Designing a nanobody against redox-active disulfide protein 2

A methionine projects from a helix of the target, bacterial redox-active disulfide protein 2, and the starting nanobody surrounds it with hydrophobic side chains. All structures and binding effects described here are computed, and none has been measured.

Target sequence: MDIKVLGMGCANCEKLERMVFNALAELNIDANVQKVQDIPEIMKYGVMSTPGLVINEKVVLSGRVPSKAELEKIILEHANQ

Starting nanobody: QVQLQESGGGLVQPGGSLRLSCAASGFTPGATYDSWVRQAPGEGREWVSSINDEDGETFYAKSVKGRFTIARDNVKNTLYLLMDSLKSDDTAVYYCAKIAIDDDHNRISWGQGTQVTVSS

Folding the sequences together gives this model.
């Protein structure tokens, strides 16, 4: 499972990245997590606002930071693919 | 919110040239980058070029460097992509985009796209 957090140096982008690592640890899920800060890579996903959360090359949310419960649900849904 | 409209696409032979335009209406405060991104049929979006609105520094994907030129006319509020030495693999819908960088998030405005077809 590949997870990307999209954004150029934004406070909510940093917060989302921390939440992703914490959620994976709590769920005991092994995933590759990348912080994507460069314009070329961010533009690939066509998002209209950061932070973006990309799981297995699918944009699963953008423009907001989810609750801990929502984030854990999203991660579990994609881990069982 | 800024609105972006691309134009200048069309059908061209290999080796040909086109100039794309992206007219912006509205205002985007703060530091921004203007960009061109393309999407070929059945593929994901591919970044092509960017220009920093503040200092004018330009950036190009390796696949287009030396053939494409990004430019901005601040009087007309218009972004350009000058495309030379076009190849069949340049065929795509070309989008312009404007990225505004805020402390809490980045905002990205996208145009509707203009079709470029390079075919013999």
């Amino acid at each position: 499972m590949d997870i990307k957090v999209l954004g150029m140096g934004c406070a909510n982008c940093e917060k989302l990245e921390r939440m992703v690592f914490n959620a994976l640890a709590e769920l005991n899920i092994d995933a590759n997590v990348q912080k994507v800060q460069d314009i070329p890579e961010i533009m690939k996903y066509g998002v209209m606002s950061t932070p973006g959360l990309v799981i297995n090359e699918k944009v699963v949310l953008s423009g907001r930071v989810p609750s801990k419960a929502e984030l854990e649900k999203i991660i579990l849904e994609h881990a069982n693919q | 919110q800024v609105q972006l409209q691309e134009s200048g696409g069309g059908l061209v032979q290999p080796g040909g040239s086109l100039r794309l335009s992206c007219a912006a209406s509205g205002f985007t405060p703060g530091a921004t980058y203007d960009s061109w991104v393309r999407q070929a049929p059945g593929e994901g979006r591919e970044w092509v070029s960017s220009i920093n609105d503040e200092d004018g520094e330009t950036f190009y994907a390796k696949s287009v460097k030396g053939r494409f030129t990004i430019a901005r006319d601040n009087v007309k509020n218009t972004l350009y992509l000058l495309m030379d030495s076009l190849k069949s693999d340049d065929t795509a819908v070309y989008y312009c985009a404007k990225i505004a960088i805020d402390d809490d998030h980045n905002r990205i405005s996208w145009g509707q796209g203009t079709q470029v077809t390079v075919s013999s």

Numbering runs sequentially along each chain, without an antibody scheme. The methionine is target M43, met by binder framework residues V37 and W110 and by I99 and I108 of CDR3, the third binding loop. CDR3 also hydrogen-bonds to target M8, A11, N12 and M48 to T50. Substitutions are always in the binder, and each candidate is built on the running best, initially the starting design.

Candidate 1 is S35F+S50Y+D104E+N106R. Both serines lie near target I39, D104 bonds through its backbone to target N12, and N106 hydrogen-bonds to target M8, S49 and T50. Predicted affinity decreases sharply, and no reliable binding arrangement emerges. Arginine may be too long for the niche at 106, though any of the changes could contribute.

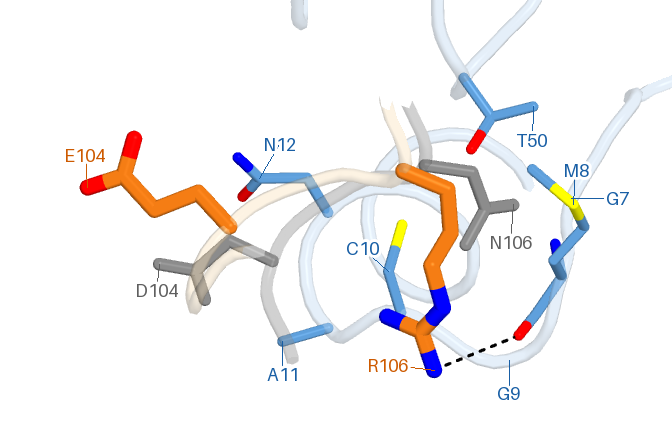
N106R and D104E near target M8, N12 and T50, with old side chains gray, new ones orange and target residues blue. Each close-up shows one of several predicted models, with close polar atoms joined by dashes; the text follows the consensus of the predictions, so the two can differ.

Candidate 2 is S35F+D103I+R107T. S35 grazes target I39 and M43, D103 shares a backbone hydrogen bond with target A11, and R107 brushes target M48 and S49. The set is predicted to destabilize the complex. F35 rests against I39 and M43, but binder I99 loses M43 and N106 loses its packing against target M8, suggesting that the ring crowds existing contacts.

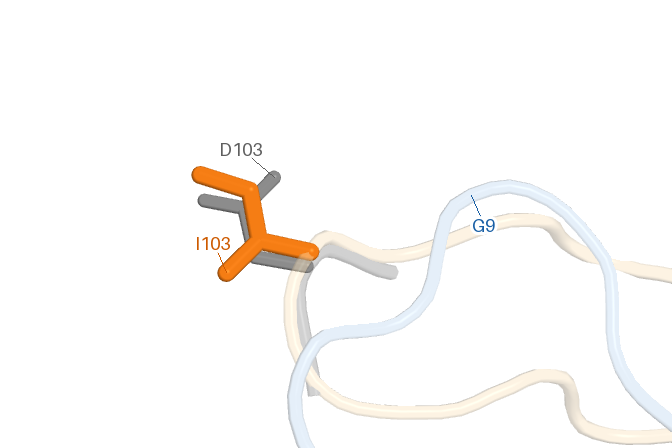
D103I beside target G9.

Candidate 3, I99E+D103E+N106G, alters the residue covering target I39 and M43, the backbone partner of target A11, and the asparagine bonded to target M8 and T50. Predicted affinity falls steeply, leaving no dependable model of the complex. Burying a charge at 99 and removing the side chain at 106 are both plausible causes.

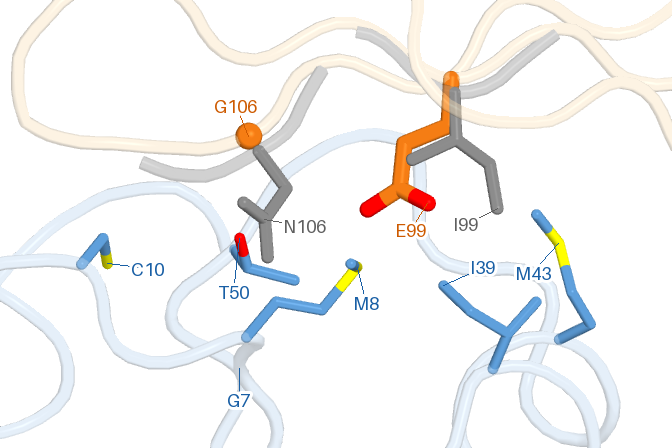
N106G and I99E with target M8, I39, M43 and T50.

Candidate 4 makes the single substitution I99L, where isoleucine lies against target I39 and M43. It is predicted to stabilize the complex and becomes the running best. Leucine keeps M43 and trades I39 for target M8, while binder A97 also reaches M43. Moving the side chain's branch point outward probably improves the fit between the methionines.

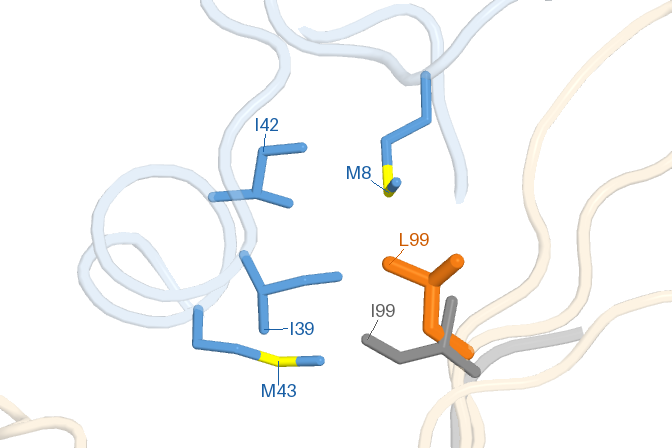
I99L among target M8, I39, I42 and M43.

Candidate 5 is T32S+D104Y+N106D. T32 has no lasting target contact, D104 bonds to target N12, and N106 engages target M8, S49 and T50. Predicted affinity decreases. Y104 gains packing against target A11 but loses a hydrogen bond to N12, and D106 preserves the asparagine's contacts. These small shifts do not clearly explain the result.

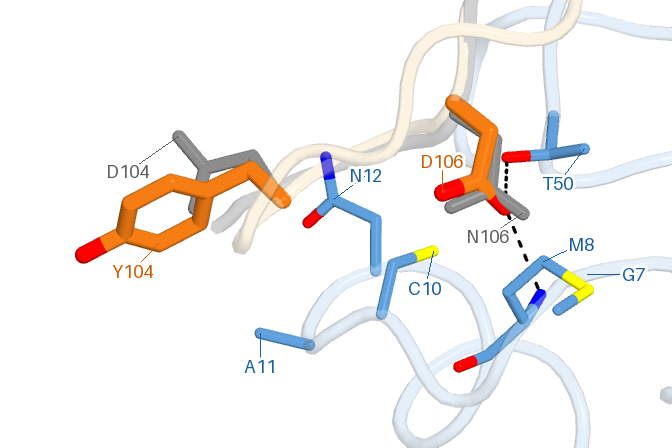
N106D and D104Y near target M8, A11, N12 and T50.

Candidate 6, D102G+N106D, pairs the same change beside target M8 and T50 with removal of an aspartate that skims target G9 and C10. Predicted affinity increases, and both substitutions are carried forward. D106 again preserves the hydrogen bonds, and G102 just reaches C10. Glycine may relax the loop or offset the added negative charge, but neither substitution is tested alone.

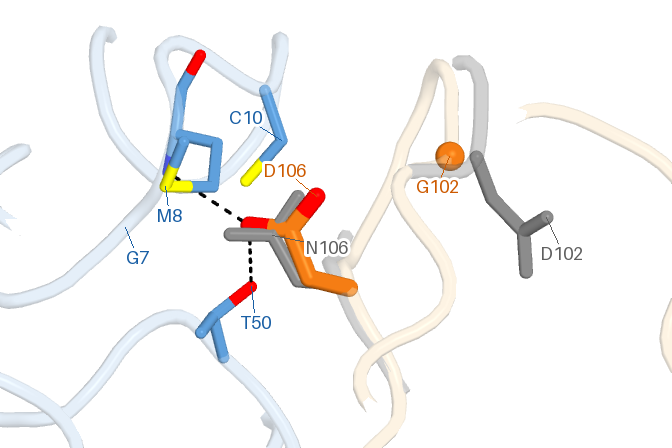
N106D and D102G with target M8, C10 and T50.

Candidate 7, E57R, reverses a CDR2 charge that has no persistent partner on the target. Predicted affinity is essentially unchanged, so the running best stands. Arginine finds no partner either, which probably explains the indifference.

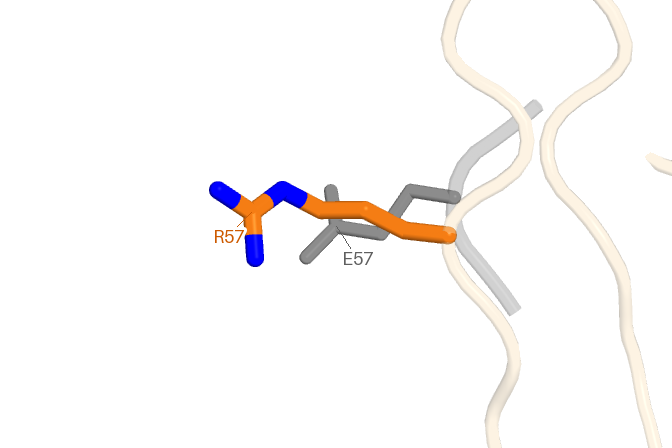
E57R, with no target residue close enough to draw.

Candidate 8 is D103E+H105G. D103 bonds to the backbone of target A11, and H105 lightly touches target C10, S49 and T50. The pair has little predicted effect and is not kept. Binder L99 loses target M8 and D106 loses its bond to S49, but the A11 bond survives, as expected of a main-chain contact.

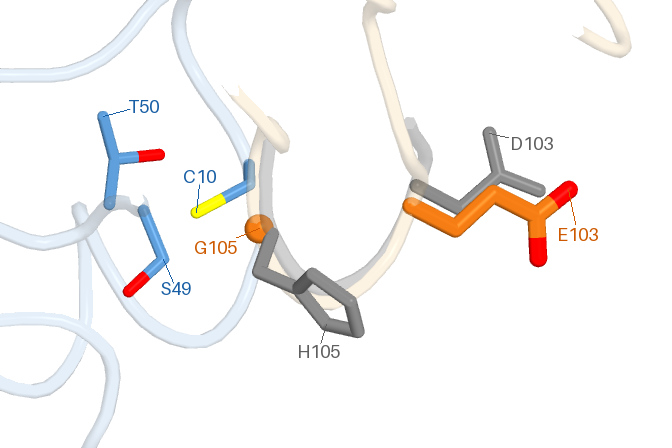
H105G and D103E near target C10, S49 and T50.

Candidate 9, P29T+H105G, removes that same histidine along with a CDR1 proline lacking steady target contact. Predicted affinity stays about level, and neither change is adopted. Binder D106 again loses its bond to target S49, which therefore seems dispensable.

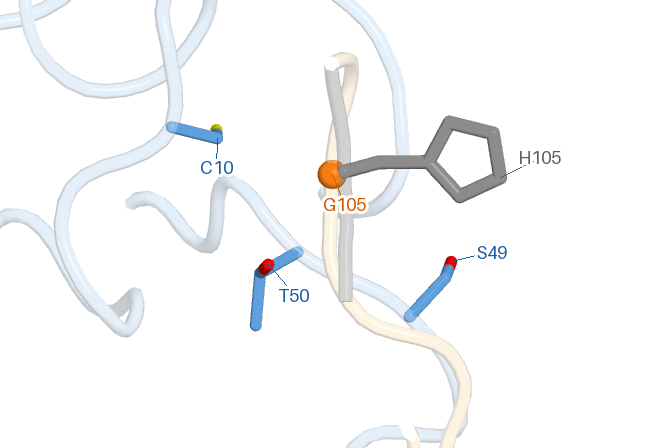
H105G beside target C10, S49 and T50.

Candidate 10, D106L, replaces a side chain that hydrogen-bonds to target T50 and the backbone of target M8. It is predicted to destabilize the complex severely. Leucine packs against target M8, I42 and T50 but cannot make those side-chain bonds, and binder D103 and D104 lose bonds to target A11 and N12. This isolated change suggests that a polar group at 106 positions the loop, a job extra hydrophobic contact cannot do.

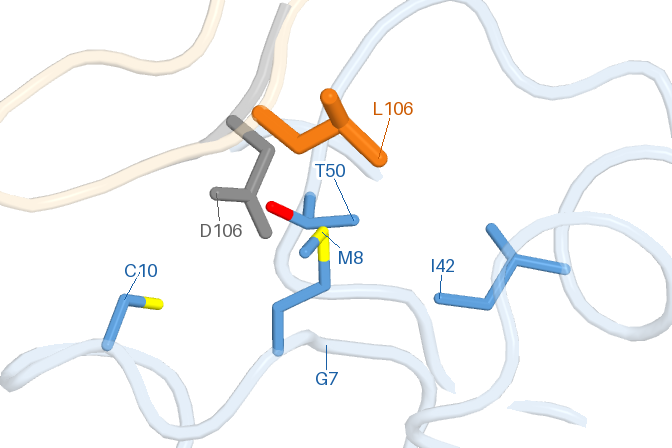
D106L among target M8, I42 and T50.

Candidate 11 is S50M+D104Y+H105G. Binder S50 scarcely reaches target I39, D104 bonds to target N12, and H105 skims target C10, S49 and T50. Predicted affinity increases, making this the running best. M50 now packs against I39 and Y104 against target A11, with the N12 bond intact, while binder L99 leaves both target methionines for I39. The new nonpolar contacts are a likely source of the gain, since H105G appeared neutral earlier, but their shares cannot be separated.

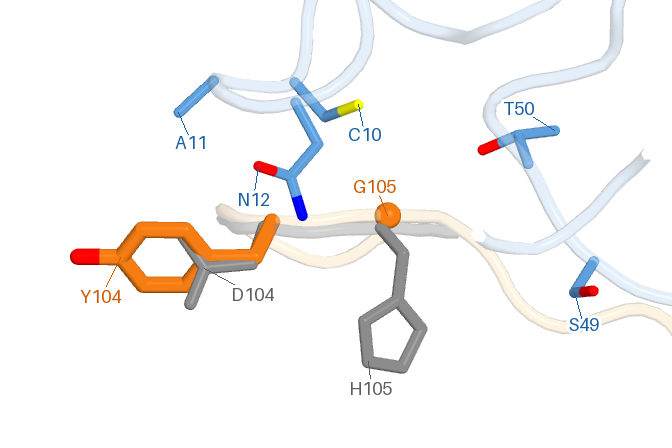
D104Y and H105G with target C10, A11, N12 and T50.

Candidate 12, L99G+G102K+Y104I, changes the leucine on target I39, the glycine near target C10 and the tyrosine on target A11. A large decrease in predicted affinity follows, with no credible docking. Glycine at 99 may leave a cavity, and lysine at 102 may strain the loop.

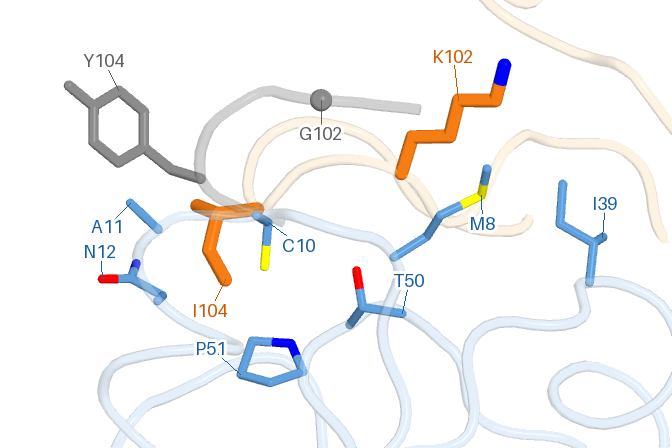
Y104I and G102K near target C10, A11 and N12.

Candidate 13 is T28V+I101V. T28 makes no regular target contact, whereas I101 leans on target M8. Predicted affinity hardly moves, and the running best is retained. Valine still reaches M8, so a smaller hydrophobic residue apparently suffices.

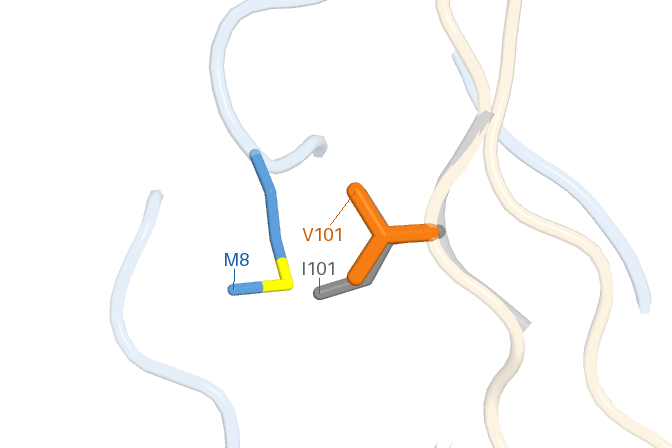
I101V beside target M8.

Candidate 14 is Y33F+I101Y+D106H+I108L. Y33 contacts target I39, I101 and D106 meet target M8, and I108 lies against target M43, V47 and M48. The combination is predicted to destabilize the complex greatly, and the binder cannot be placed with confidence. Larger rings at 101 and 106 may overcrowd M8, although the other changes could also matter.

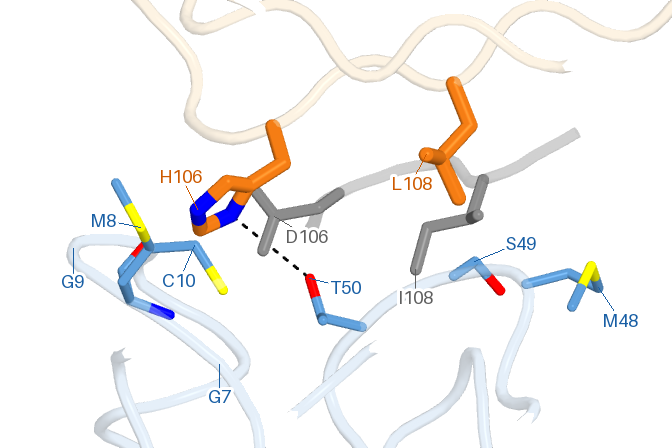
D106H and I108L with target M8, M48 and T50.

Candidate 15 is L99Y+Y104T+D106N+R107E. L99 touches target I39, Y104 target A11 and N12, and D106 target M8 and T50, while R107 grazes target M48 and S49. Predicted affinity decreases. Y99 spreads across target I39, I42 and M43, but binder I108 loses M43 and T104 gives up the A11 packing. N106 keeps the aspartate's contacts, so disturbed packing is one possible cause.

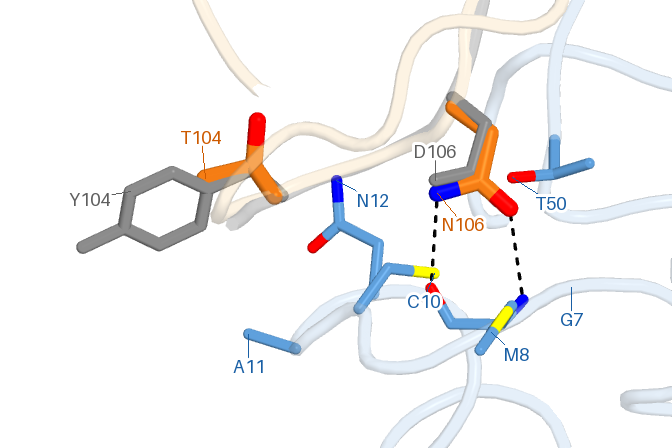
D106N and Y104T near target M8, A11, N12 and T50.

Candidate 16 is T32S+N52R+E54I+D103E. Of the old residues, only D103 steadily contacts the target, through the backbone of A11. The set is predicted to stabilize the complex and becomes the running best. E103 keeps that bond and the others gain no partner, so the contacts leave the improvement unexplained.

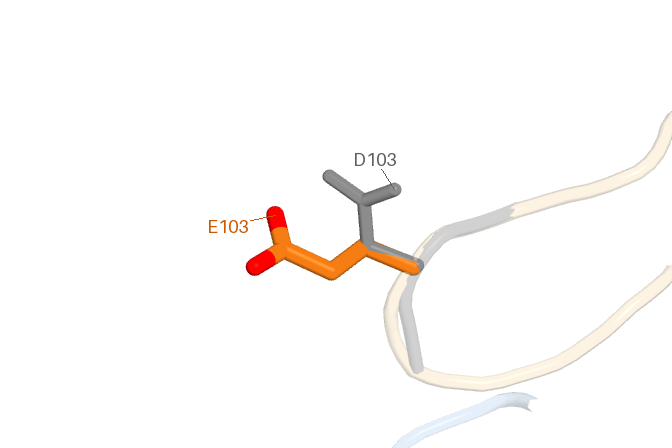
D103E, with no target residue near enough to be shown.

Candidate 17 is Y33M+S35F+G105D. Y33 rests on target I39, S35 brushes target M43, and G105 sits near target C10 and T50. Predicted affinity drops sharply, even though M33 retains I39 and F35 contacts both I39 and M43. Crowding at 35 or repulsion between binder D105 and D106 might be responsible, but the contacts do not settle it.

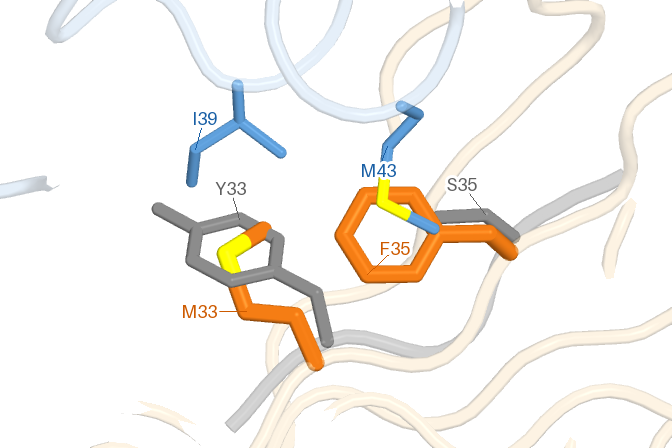
S35F and Y33M beside target I39 and M43.

The overall best is candidate 16, which carries T32S+S50M+N52R+E54I+I99L+D102G+D103E+D104Y+H105G+N106D. Its predicted affinity is far above that of the start, and its interface is modelled with confidence.

Final nanobody: QVQLQESGGGLVQPGGSLRLSCAASGFTPGASYDSWVRQAPGEGREWVSMIRDIDGETFYAKSVKGRFTIARDNVKNTLYLLMDSLKSDDTAVYYCAKLAIGEYGDRISWGQGTQVTVSS

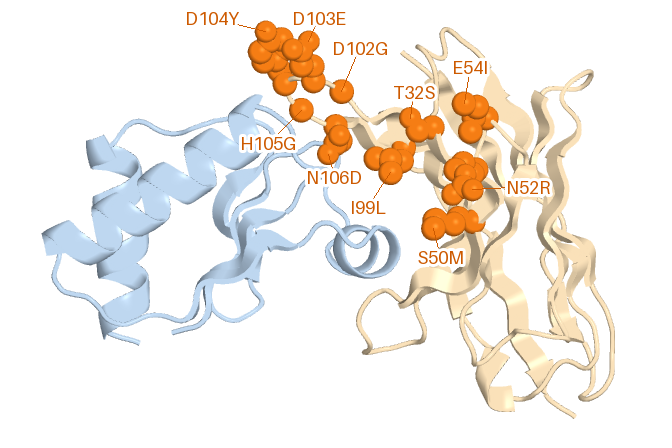
The whole final complex, with the target pale blue, the binder pale orange and side chains that differ from the start as orange spheres.

The predictions favor a binder that covers the target's helix with well-fitted nonpolar surface: Y33, M50 and L99 on target I39, W47 on target P40, and V37, I108 and W110 around target M43, with R45 alongside target K44 and G46. Leucine is preferred to isoleucine at 99. More bulk is no sure gain, since every candidate with phenylalanine at 35 or tyrosine at 99 fares worse, though always alongside other changes.

Along CDR3, the predictions favor isoleucine or valine at 101 against target M8, and a backbone at 103 and 104 that bonds to target A11 and N12. Tyrosine at 104 and glycines at 102 and 105 fit this arrangement. Above all, they favor a short polar residue at 106, aspartate or asparagine, bonded to target T50 and the backbone of target M8. They argue directly against leucine there and, less directly, against glycine or large residues at 106 and glycine or a negative charge at 99.